Point mutants of an antibody Fv against toxin RelE

The target is toxin RelE from Actinomycetota: MTAADSAPYEIALSRRARRNLHEDLPLEVAAAALETIQRAIATNPHRVGKPLDEPFDGFYSARRGTYRIIYRIDAAKHLVEIHSIRHRRDVYHL

The starting Fv, numbered sequentially along each chain, is: VH: QITLKESGPTLVKPTQTLTLTCTVSGFSSTRVLINWIRQPPGKALEWLGVIFSEGFTSYNAAFMSRLTITKDNSKNQVVLTMNNMDPVDTATYYCAREEFGEDELGLVYWGQGTLVTVSS VL: DIQMTQSPSSLSASVGDRVTITCKASQDIYNELAWYQQKPGKAPKLLIYDASKRHTGVPDRFSGSGYGTDFTFTISSLQPEDIATYFCQQDRLLPYTFGQGTKLEIK

This is the structural model for those sequences.
């Protein structure tokens, strides 16, 4: 295991994710999502989330309560792009 | 109407810590998204960082080792702290409120800016 | 980070001229690009968002176009009050990045 493998991933927030966190989600839900992003997803994005099937090939979904954090992994840049944060009922509308 | 105003010292010495306060006022939701941006004289704008209502921050990697953004919701204030100032940090510092509306999207509301000079 | 390359760095034009400024992103930002005007000693003013939409109150001589990586900002008929620096900003991803600006002068 190299030092690069143990380093947290950098987090990039898309416009949609920023809007989810700022406006769409209740404050406590937004805070919980950010905790999951910073503590779990950034540390081990391949294990924490599960790959999504079509039409969302290439995306991962991590679970926090009744909502889902949708993201992509750029391993070459050691970067996770957070695409959206949605209630599980709303994931169909990516 | 939303207004922003930066306040703090206009002159600091090298190695000192800069503290700037952005005061947000006007009718708005209780949630604000405040960005800090600076502009060295005659140069491009540099994004420093952002703070969300829930306290999450994101910083420009070039500054993150010496930059802290915090908020005080009871005073409608967002505070920028930048350690170990250097003459190259001389710039006008702005706070700006970000909007996500259909007719107002982006860095819509800016403070007037405050020039901070770093010299002996 | 997404690099924004803007050209030209300065230009000089006459009242009534058509002025064109370009901005290129180092990766696909879709239409998530804004244009700002900044007059000396003043804060930036948002003119265009989503590459082509004018912000409220912006005169229709200001327009923008583009998608993906290549973007254009146009002033269709330059006015004396348009002396300013103009710059683009991507808002696709944090960290936000800005073009270096185009200083517009009137001869």
């Amino acid at each position: 295991m190299t030092a690069a493998d143990s380093a947290p991933y950098e987090i990039a927030l898309s416009r949609r994710a920023r809007r989810n966190l700022h406006e769409d989600l209740p404050l406590e839900v937004a805070a919980a999502a950010l905790e999951t992003i910073q503590r779990a997803i950034a540390t081990n994005p391949h294990r924490v989330g599960k790959p999504l099937d079509e039409p969302f090939d290439g995306f991962y979904s991590a679970r926090r309560g009744t909502y889902r954090i949708i993201y992509r992994i750029d391993a070459a840049k050691h970067l996770v792009e957070i695409h959206s944060i949605r209630h599980r009922r709303d994931v169909y509308h990516l | 109407q939303i207004t922003l105003k930066e306040s703090g010292p206009t002159l600091v010495k090298p190695t000192q810590t800069l503290t700037l306060t952005c005061t947000v006022s006007g009718f708005s939701s209780t949630r604000v998204l405040i960005n800090w941006i600076r502009q060295p004289p005659g140069k491009a704008l540099e994004w420093l960082g952002v703070i969300f209502s829930e306290g999450f921050t994101s910083y420009n990697a070039a500054f993150m080792s010496r930059l802290t953004i915090t908020k005080d919701n009871s005073k409608n204030q967002v505070v920028l702290t930048m350690n170990n100032m250097d003459p190259v940090d001389t710039a006008t510092y702005y706070c700006a409120r970000e909007e996500f509306g259909e007719d107002e999207l982006g860095l819509v509301y800016w403070g007037q800016g405050t020039l901070v000079t770093v010299s002996s | 980070d997404i690099q924004m390359t803007q050209s030209p760095s300065s230009l000089s034009a006459s009242v009534g001229d058509r002025v064109t400024i370009t901005c290129k992103a180092s990766q696909d930002i879709y239409n998530e690009l804004a244009w700002y005007q900044q007059k000396p000693g003043k804060a930036p003013k948002l003119l265009i968002y989503d590459a082509s939409k004018r912000h409220t109150g912006v005169p229709d001589r200001f327009s923008g176009s583009g998608y993906g990586t290549d973007f254009t900002f146009t002033i269709s008929s330059l006015q004396p009050e348009d002396i300013a620096t103009y710059f683009c900003q991507q808002d696709r991803l944090l960290p936000y990045t800005f073009g270096q600006g185009t200083k517009l002068e009137i001869k």

All structures are predicted, and the binding effects judged from them are computed rather than measured.

The complex bearing heavy R31W is likely looser than that of the starting design. In CDR-H1, the arginine hydrogen-bonds to the backbone of target L21, H22 and L25 and lies against H22 and L27. Tryptophan keeps only the L27 contact, suggesting that ring surface cannot replace the hydrogen bonds of a guanidinium group.

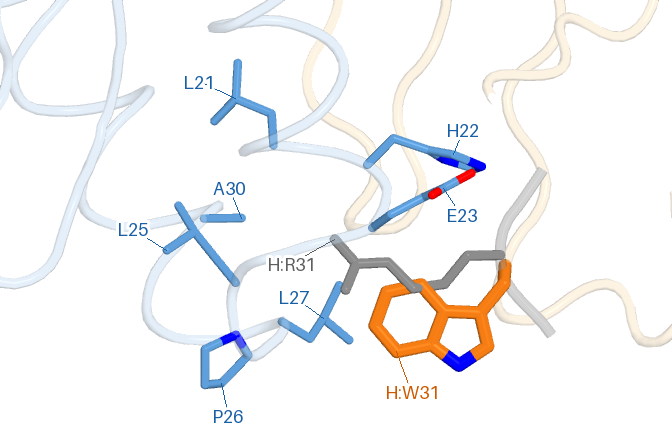
Heavy R31W is shown with the old side chain gray, the new one orange and target residues, including L21, H22, L25 and L27, blue. These views use one predicted model apiece and draw its polar contacts as dashes; the description keeps to bonds found in a majority of the models.

Predicted binding strength for the heavy L105F mutant seems level with that of the starting design. Leucine and phenylalanine at this CDR-H3 position both rest against target R15. The larger ring finds no new partner, and leucine stays.

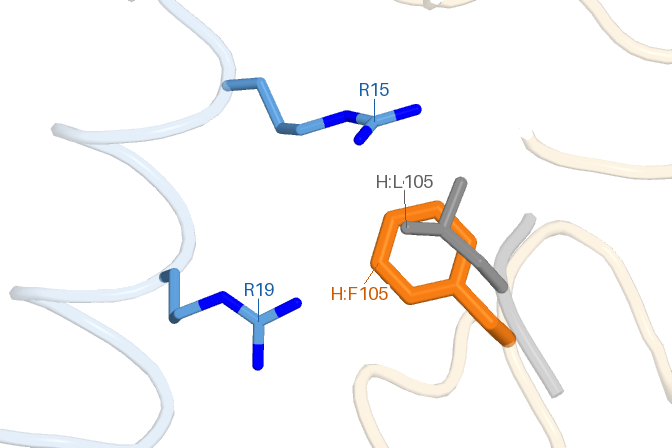
Heavy L105F is shown with target R15 and R19.

Heavy R31F, as modeled, appears to impair binding. Phenylalanine makes a backbone hydrogen bond with target H22 but gives up the bonds to L21 and L25 and the contact with L27, while heavy E54 loses touch with target L34. Both aromatic replacements fall short, which points to a need for arginine's long, hydrogen-donating side chain.

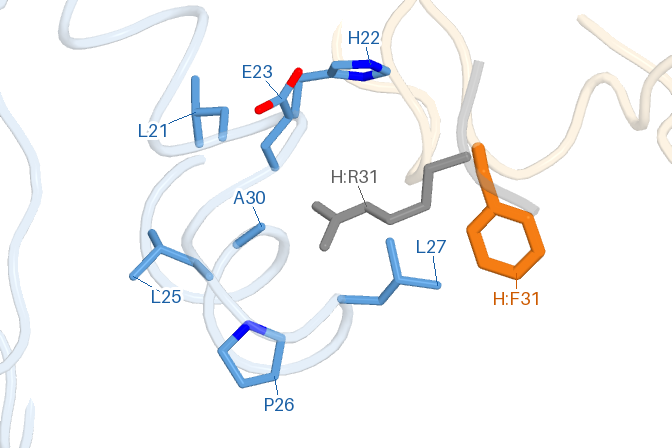
Heavy R31F is shown near target L21, H22, L25 and L27.

The heavy F52Y mutant is predicted to bind about as tightly as the starting design. In CDR-H2, phenylalanine sits against target L13, R18, L21 and H22, whereas tyrosine only grazes L13 and R18. Heavy E54 also loses target L34. The thinner contacts do not explain the unchanged outcome, and the mutation is not kept.

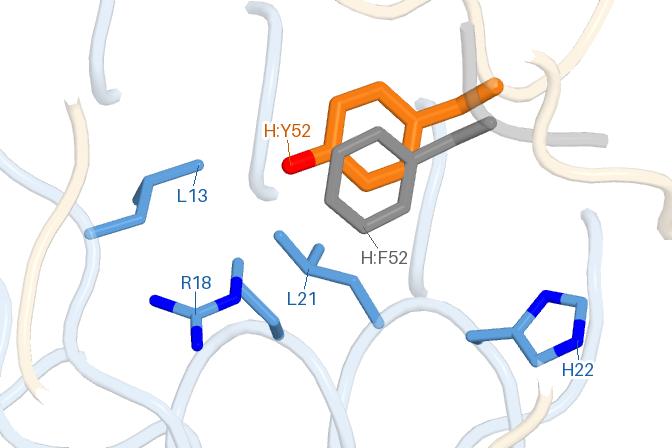
Heavy F52Y is shown with target L13, R18, L21 and H22.

Heavy L33I seems neutral for binding in the prediction. Either isomer at this CDR-H1 position touches target H22, so the contact apparently tolerates a shift in branching. The starting sequence remains the best design so far.

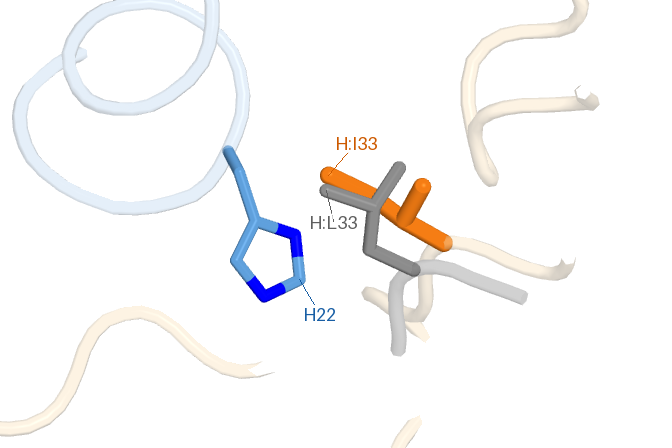
Heavy L33I is shown beside target H22.

The complex bearing light D91Y is likely no different in predicted affinity from the best design so far. This CDR-L3 residue trades a salt bridge with target R15 for packing against it and keeps its backbone hydrogen bond with R18. Elsewhere, heavy F100 gains a backbone hydrogen bond with target R19, and heavy F56 loses target L13. The gains and losses may cancel, and aspartate stays.

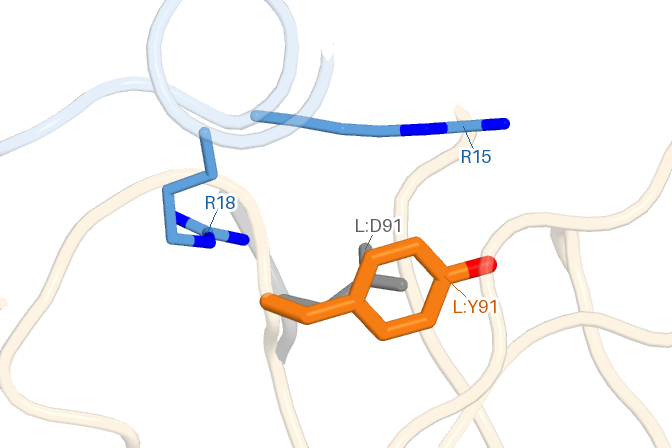
Light D91Y is shown with target R15 and R18.

Computed binding strength for the heavy E54T mutant is higher than for the best design so far. Glutamate in CDR-H2 touches target A31 and L34, and threonine extends that contact to L27 and A30. These helical residues are all nonpolar, so a small, uncharged side chain with a methyl group probably suits them better than a carboxylate, which is costly to withdraw from water. The mutation is carried forward.

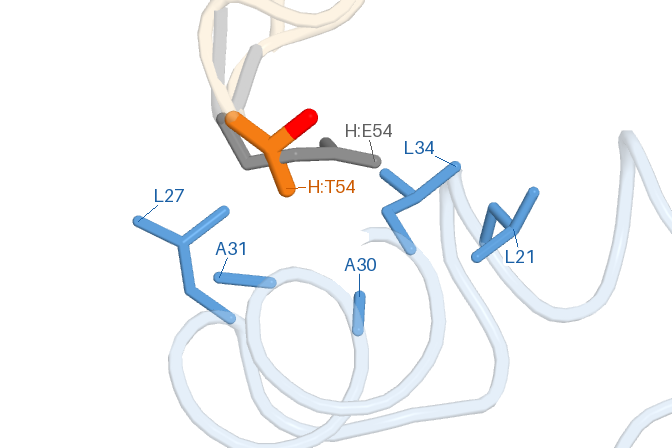
Heavy E54T is shown with target L21, L27, A30, A31 and L34.

Light D50Y, modeled on this new background, appears to weaken binding. The CDR-L2 aspartate forms a salt bridge with target R15, which tyrosine replaces with a hydrogen bond and packing. The bridge from light D91 to R15 also disappears, as do the contacts of heavy F52 with target H22 and heavy F100 with target R15. Since light D91Y gives up a bridge without penalty, the cost here may reflect the wider loss of charge pairing and packing. Aspartate is retained.

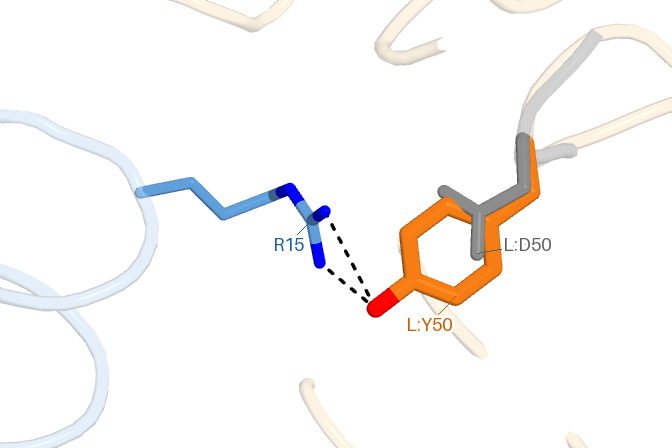
Light D50Y is shown beside target R15.

The heavy L105N mutant is expected to bind less tightly than the best design so far. Leucine lies against target R15, but asparagine hardly reaches it. Heavy F52 also loses target H22, and heavy T54 loses target A31 and L34. Given that phenylalanine is tolerated, the position seems to need nonpolar bulk, and leucine is kept.

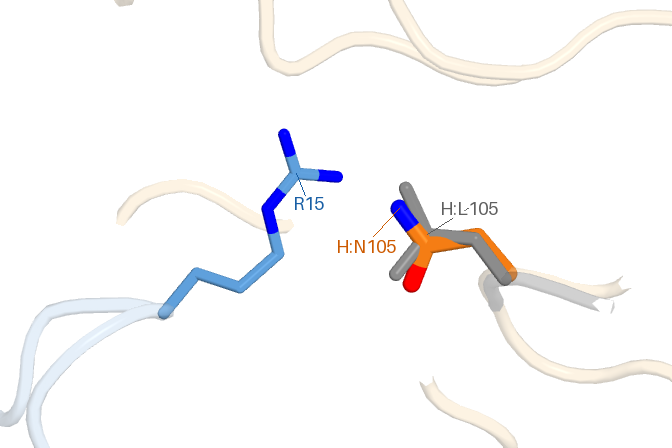
Heavy L105N is shown beside target R15.

Heavy F56W seems to help binding in the model. Both rings at this CDR-H2 position contact target L13, L34 and Q38, so the list of partners does not explain the gain. The larger indole may cover the same surface more fully. The mutation joins heavy E54T in the best design so far.

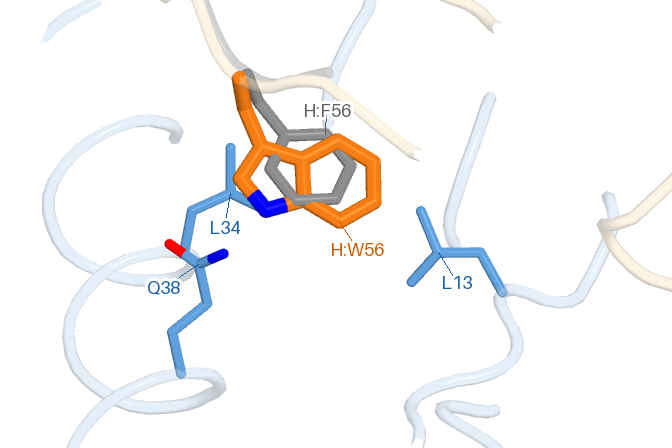
Heavy F56W is shown with target L13, L34 and Q38.

The complex bearing light Y96F is predicted to be tighter than that of the best design so far. Removing the hydroxyl in CDR-L3 removes a hydrogen bond to target R18, while the ring stays against that residue and heavy R97 gains a hydrogen bond to target H22. The hydroxyl may not repay the cost of its burial, or its removal may let nearby loops settle differently. This mutation is also carried forward.

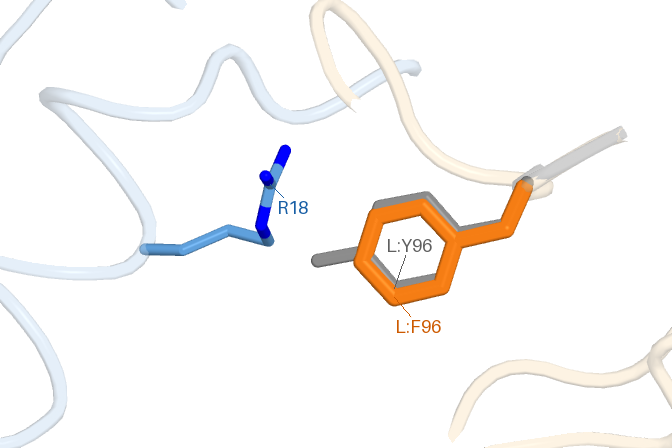
Light Y96F is shown beside target R18.

Modeled binding strength for the light R92T mutant seems level with the best design so far. Threonine in CDR-L3 preserves the main-chain hydrogen bond with target R15 but loses the salt bridge with E81 and a backbone hydrogen bond with R18. Those interactions apparently add little net benefit, as is common for polar contacts that compete with water. The mutation is not adopted.

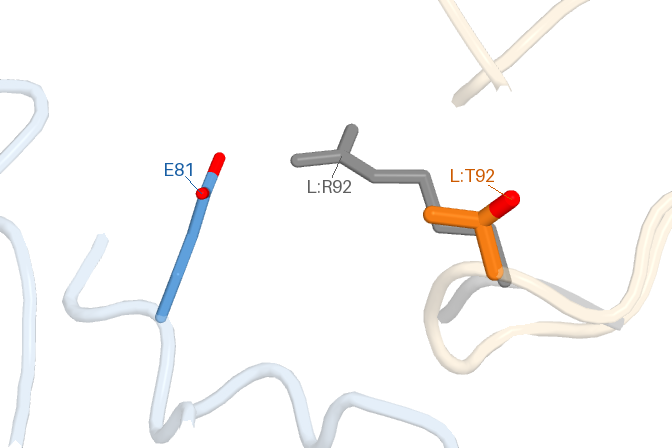
Light R92T is shown beside target E81.

Heavy W56V, as modeled, appears to impair binding. In the best design so far, tryptophan spans target L13, L34 and Q38 and now also hydrogen-bonds to Q38. Valine reaches only L34, and heavy T54 loses its own contact with that residue. A new backbone hydrogen bond between heavy T57 and target Q38 apparently cannot offset the missing ring, so tryptophan stays.

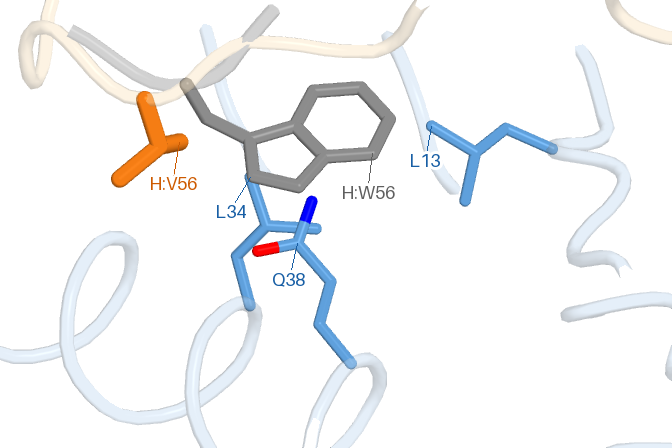
Heavy W56V is shown with target L13, L34 and Q38.

The heavy F100M mutant is predicted to bind far less tightly than the best design so far. The CDR-H3 phenylalanine lies along a target helix, touching R15, R18, R19, H22 and E23. Methionine keeps R18, R19 and H22 and adds a backbone hydrogen bond with R19, but misses both ends of that stretch. The hydrogen bonds of heavy R97 with target H22 and light R92 with target R18 are lost too. A flat, rigid ring probably both covers the helix and supports neighboring contacts, and it is retained.

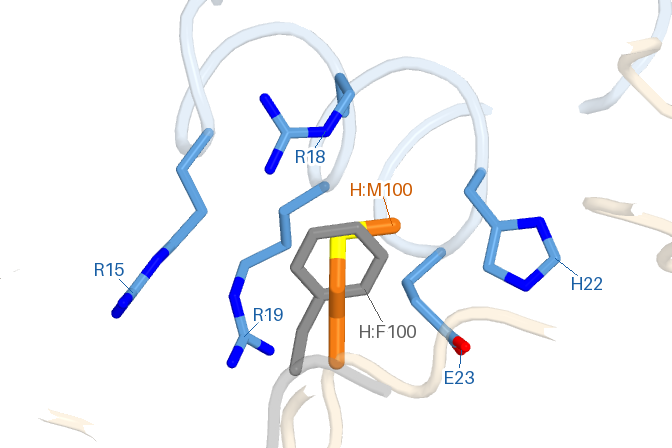
Heavy F100M is shown with target R15, R18, R19, H22 and E23.

Heavy W56M seems to hurt predicted binding. Methionine touches target L34 and E35 but gives up L13 and Q38. Heavy T57 again gains a backbone hydrogen bond with target Q38, heavy F52 exchanges target R18 for L34, and heavy T54 loses L34. Together with the valine result, this suggests that the site favors a broad aromatic surface over hydrophobicity alone. The mutation is not kept.

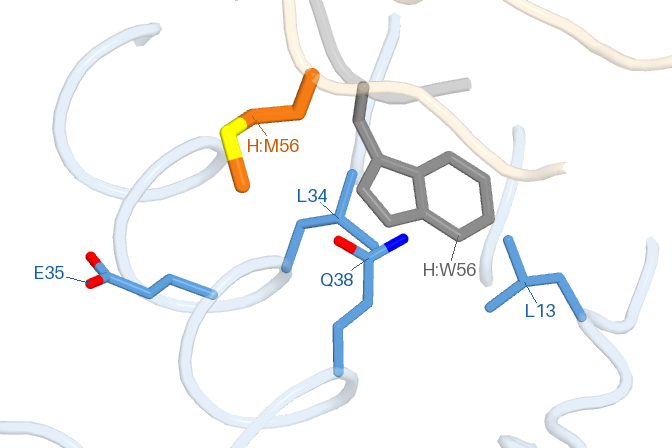
Heavy W56M is shown with target L13, L34, E35 and Q38.

The best design overall combines heavy E54T, heavy F56W and light Y96F. It is predicted to bind far better than the starting design, and its interface is modeled with confidence. Its sequence is: VH: QITLKESGPTLVKPTQTLTLTCTVSGFSSTRVLINWIRQPPGKALEWLGVIFSTGWTSYNAAFMSRLTITKDNSKNQVVLTMNNMDPVDTATYYCAREEFGEDELGLVYWGQGTLVTVSS VL: DIQMTQSPSSLSASVGDRVTITCKASQDIYNELAWYQQKPGKAPKLLIYDASKRHTGVPDRFSGSGYGTDFTFTISSLQPEDIATYFCQQDRLLPFTFGQGTKLEIK

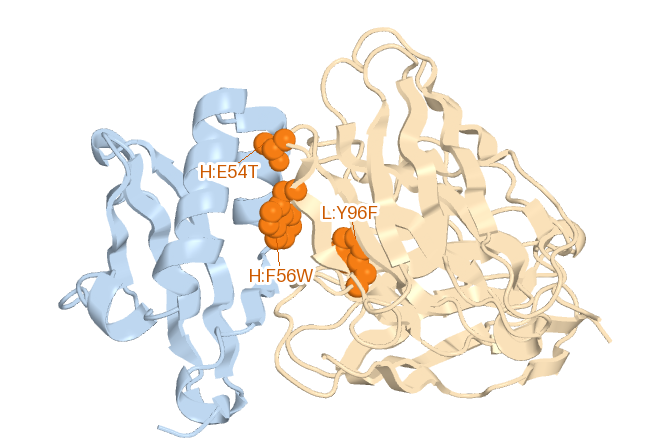
The whole final complex is shown with the target pale blue, the binder pale orange and the side chains that differ from the start as orange spheres.

The predictions favor a binder that combines aromatic cover with selected polar contacts along the target stretch from R15 to L25. Phenylalanine at heavy 100 matters most among the replacements tested. It is supported by arginine at heavy 31 for bonding to the target backbone, aspartate at light 50 and a bulky nonpolar residue at heavy 105 beside target R15, and phenylalanine rather than tyrosine at light 96 against target R18. On the helix from target L27 to Q38, they favor a small, uncharged threonine at heavy 54 and a large tryptophan ring at heavy 56.

The predictions disfavor aromatics at heavy 31, glutamate at heavy 54, aliphatic replacements for the rings at heavy 56 and 100, a small polar residue at heavy 105 and tyrosine at light 50. Heavy 33, heavy 52, light 91 and light 92 each tolerate the one replacement tried, so a contact seen in a model, even a salt bridge, is not necessarily one that the target requires.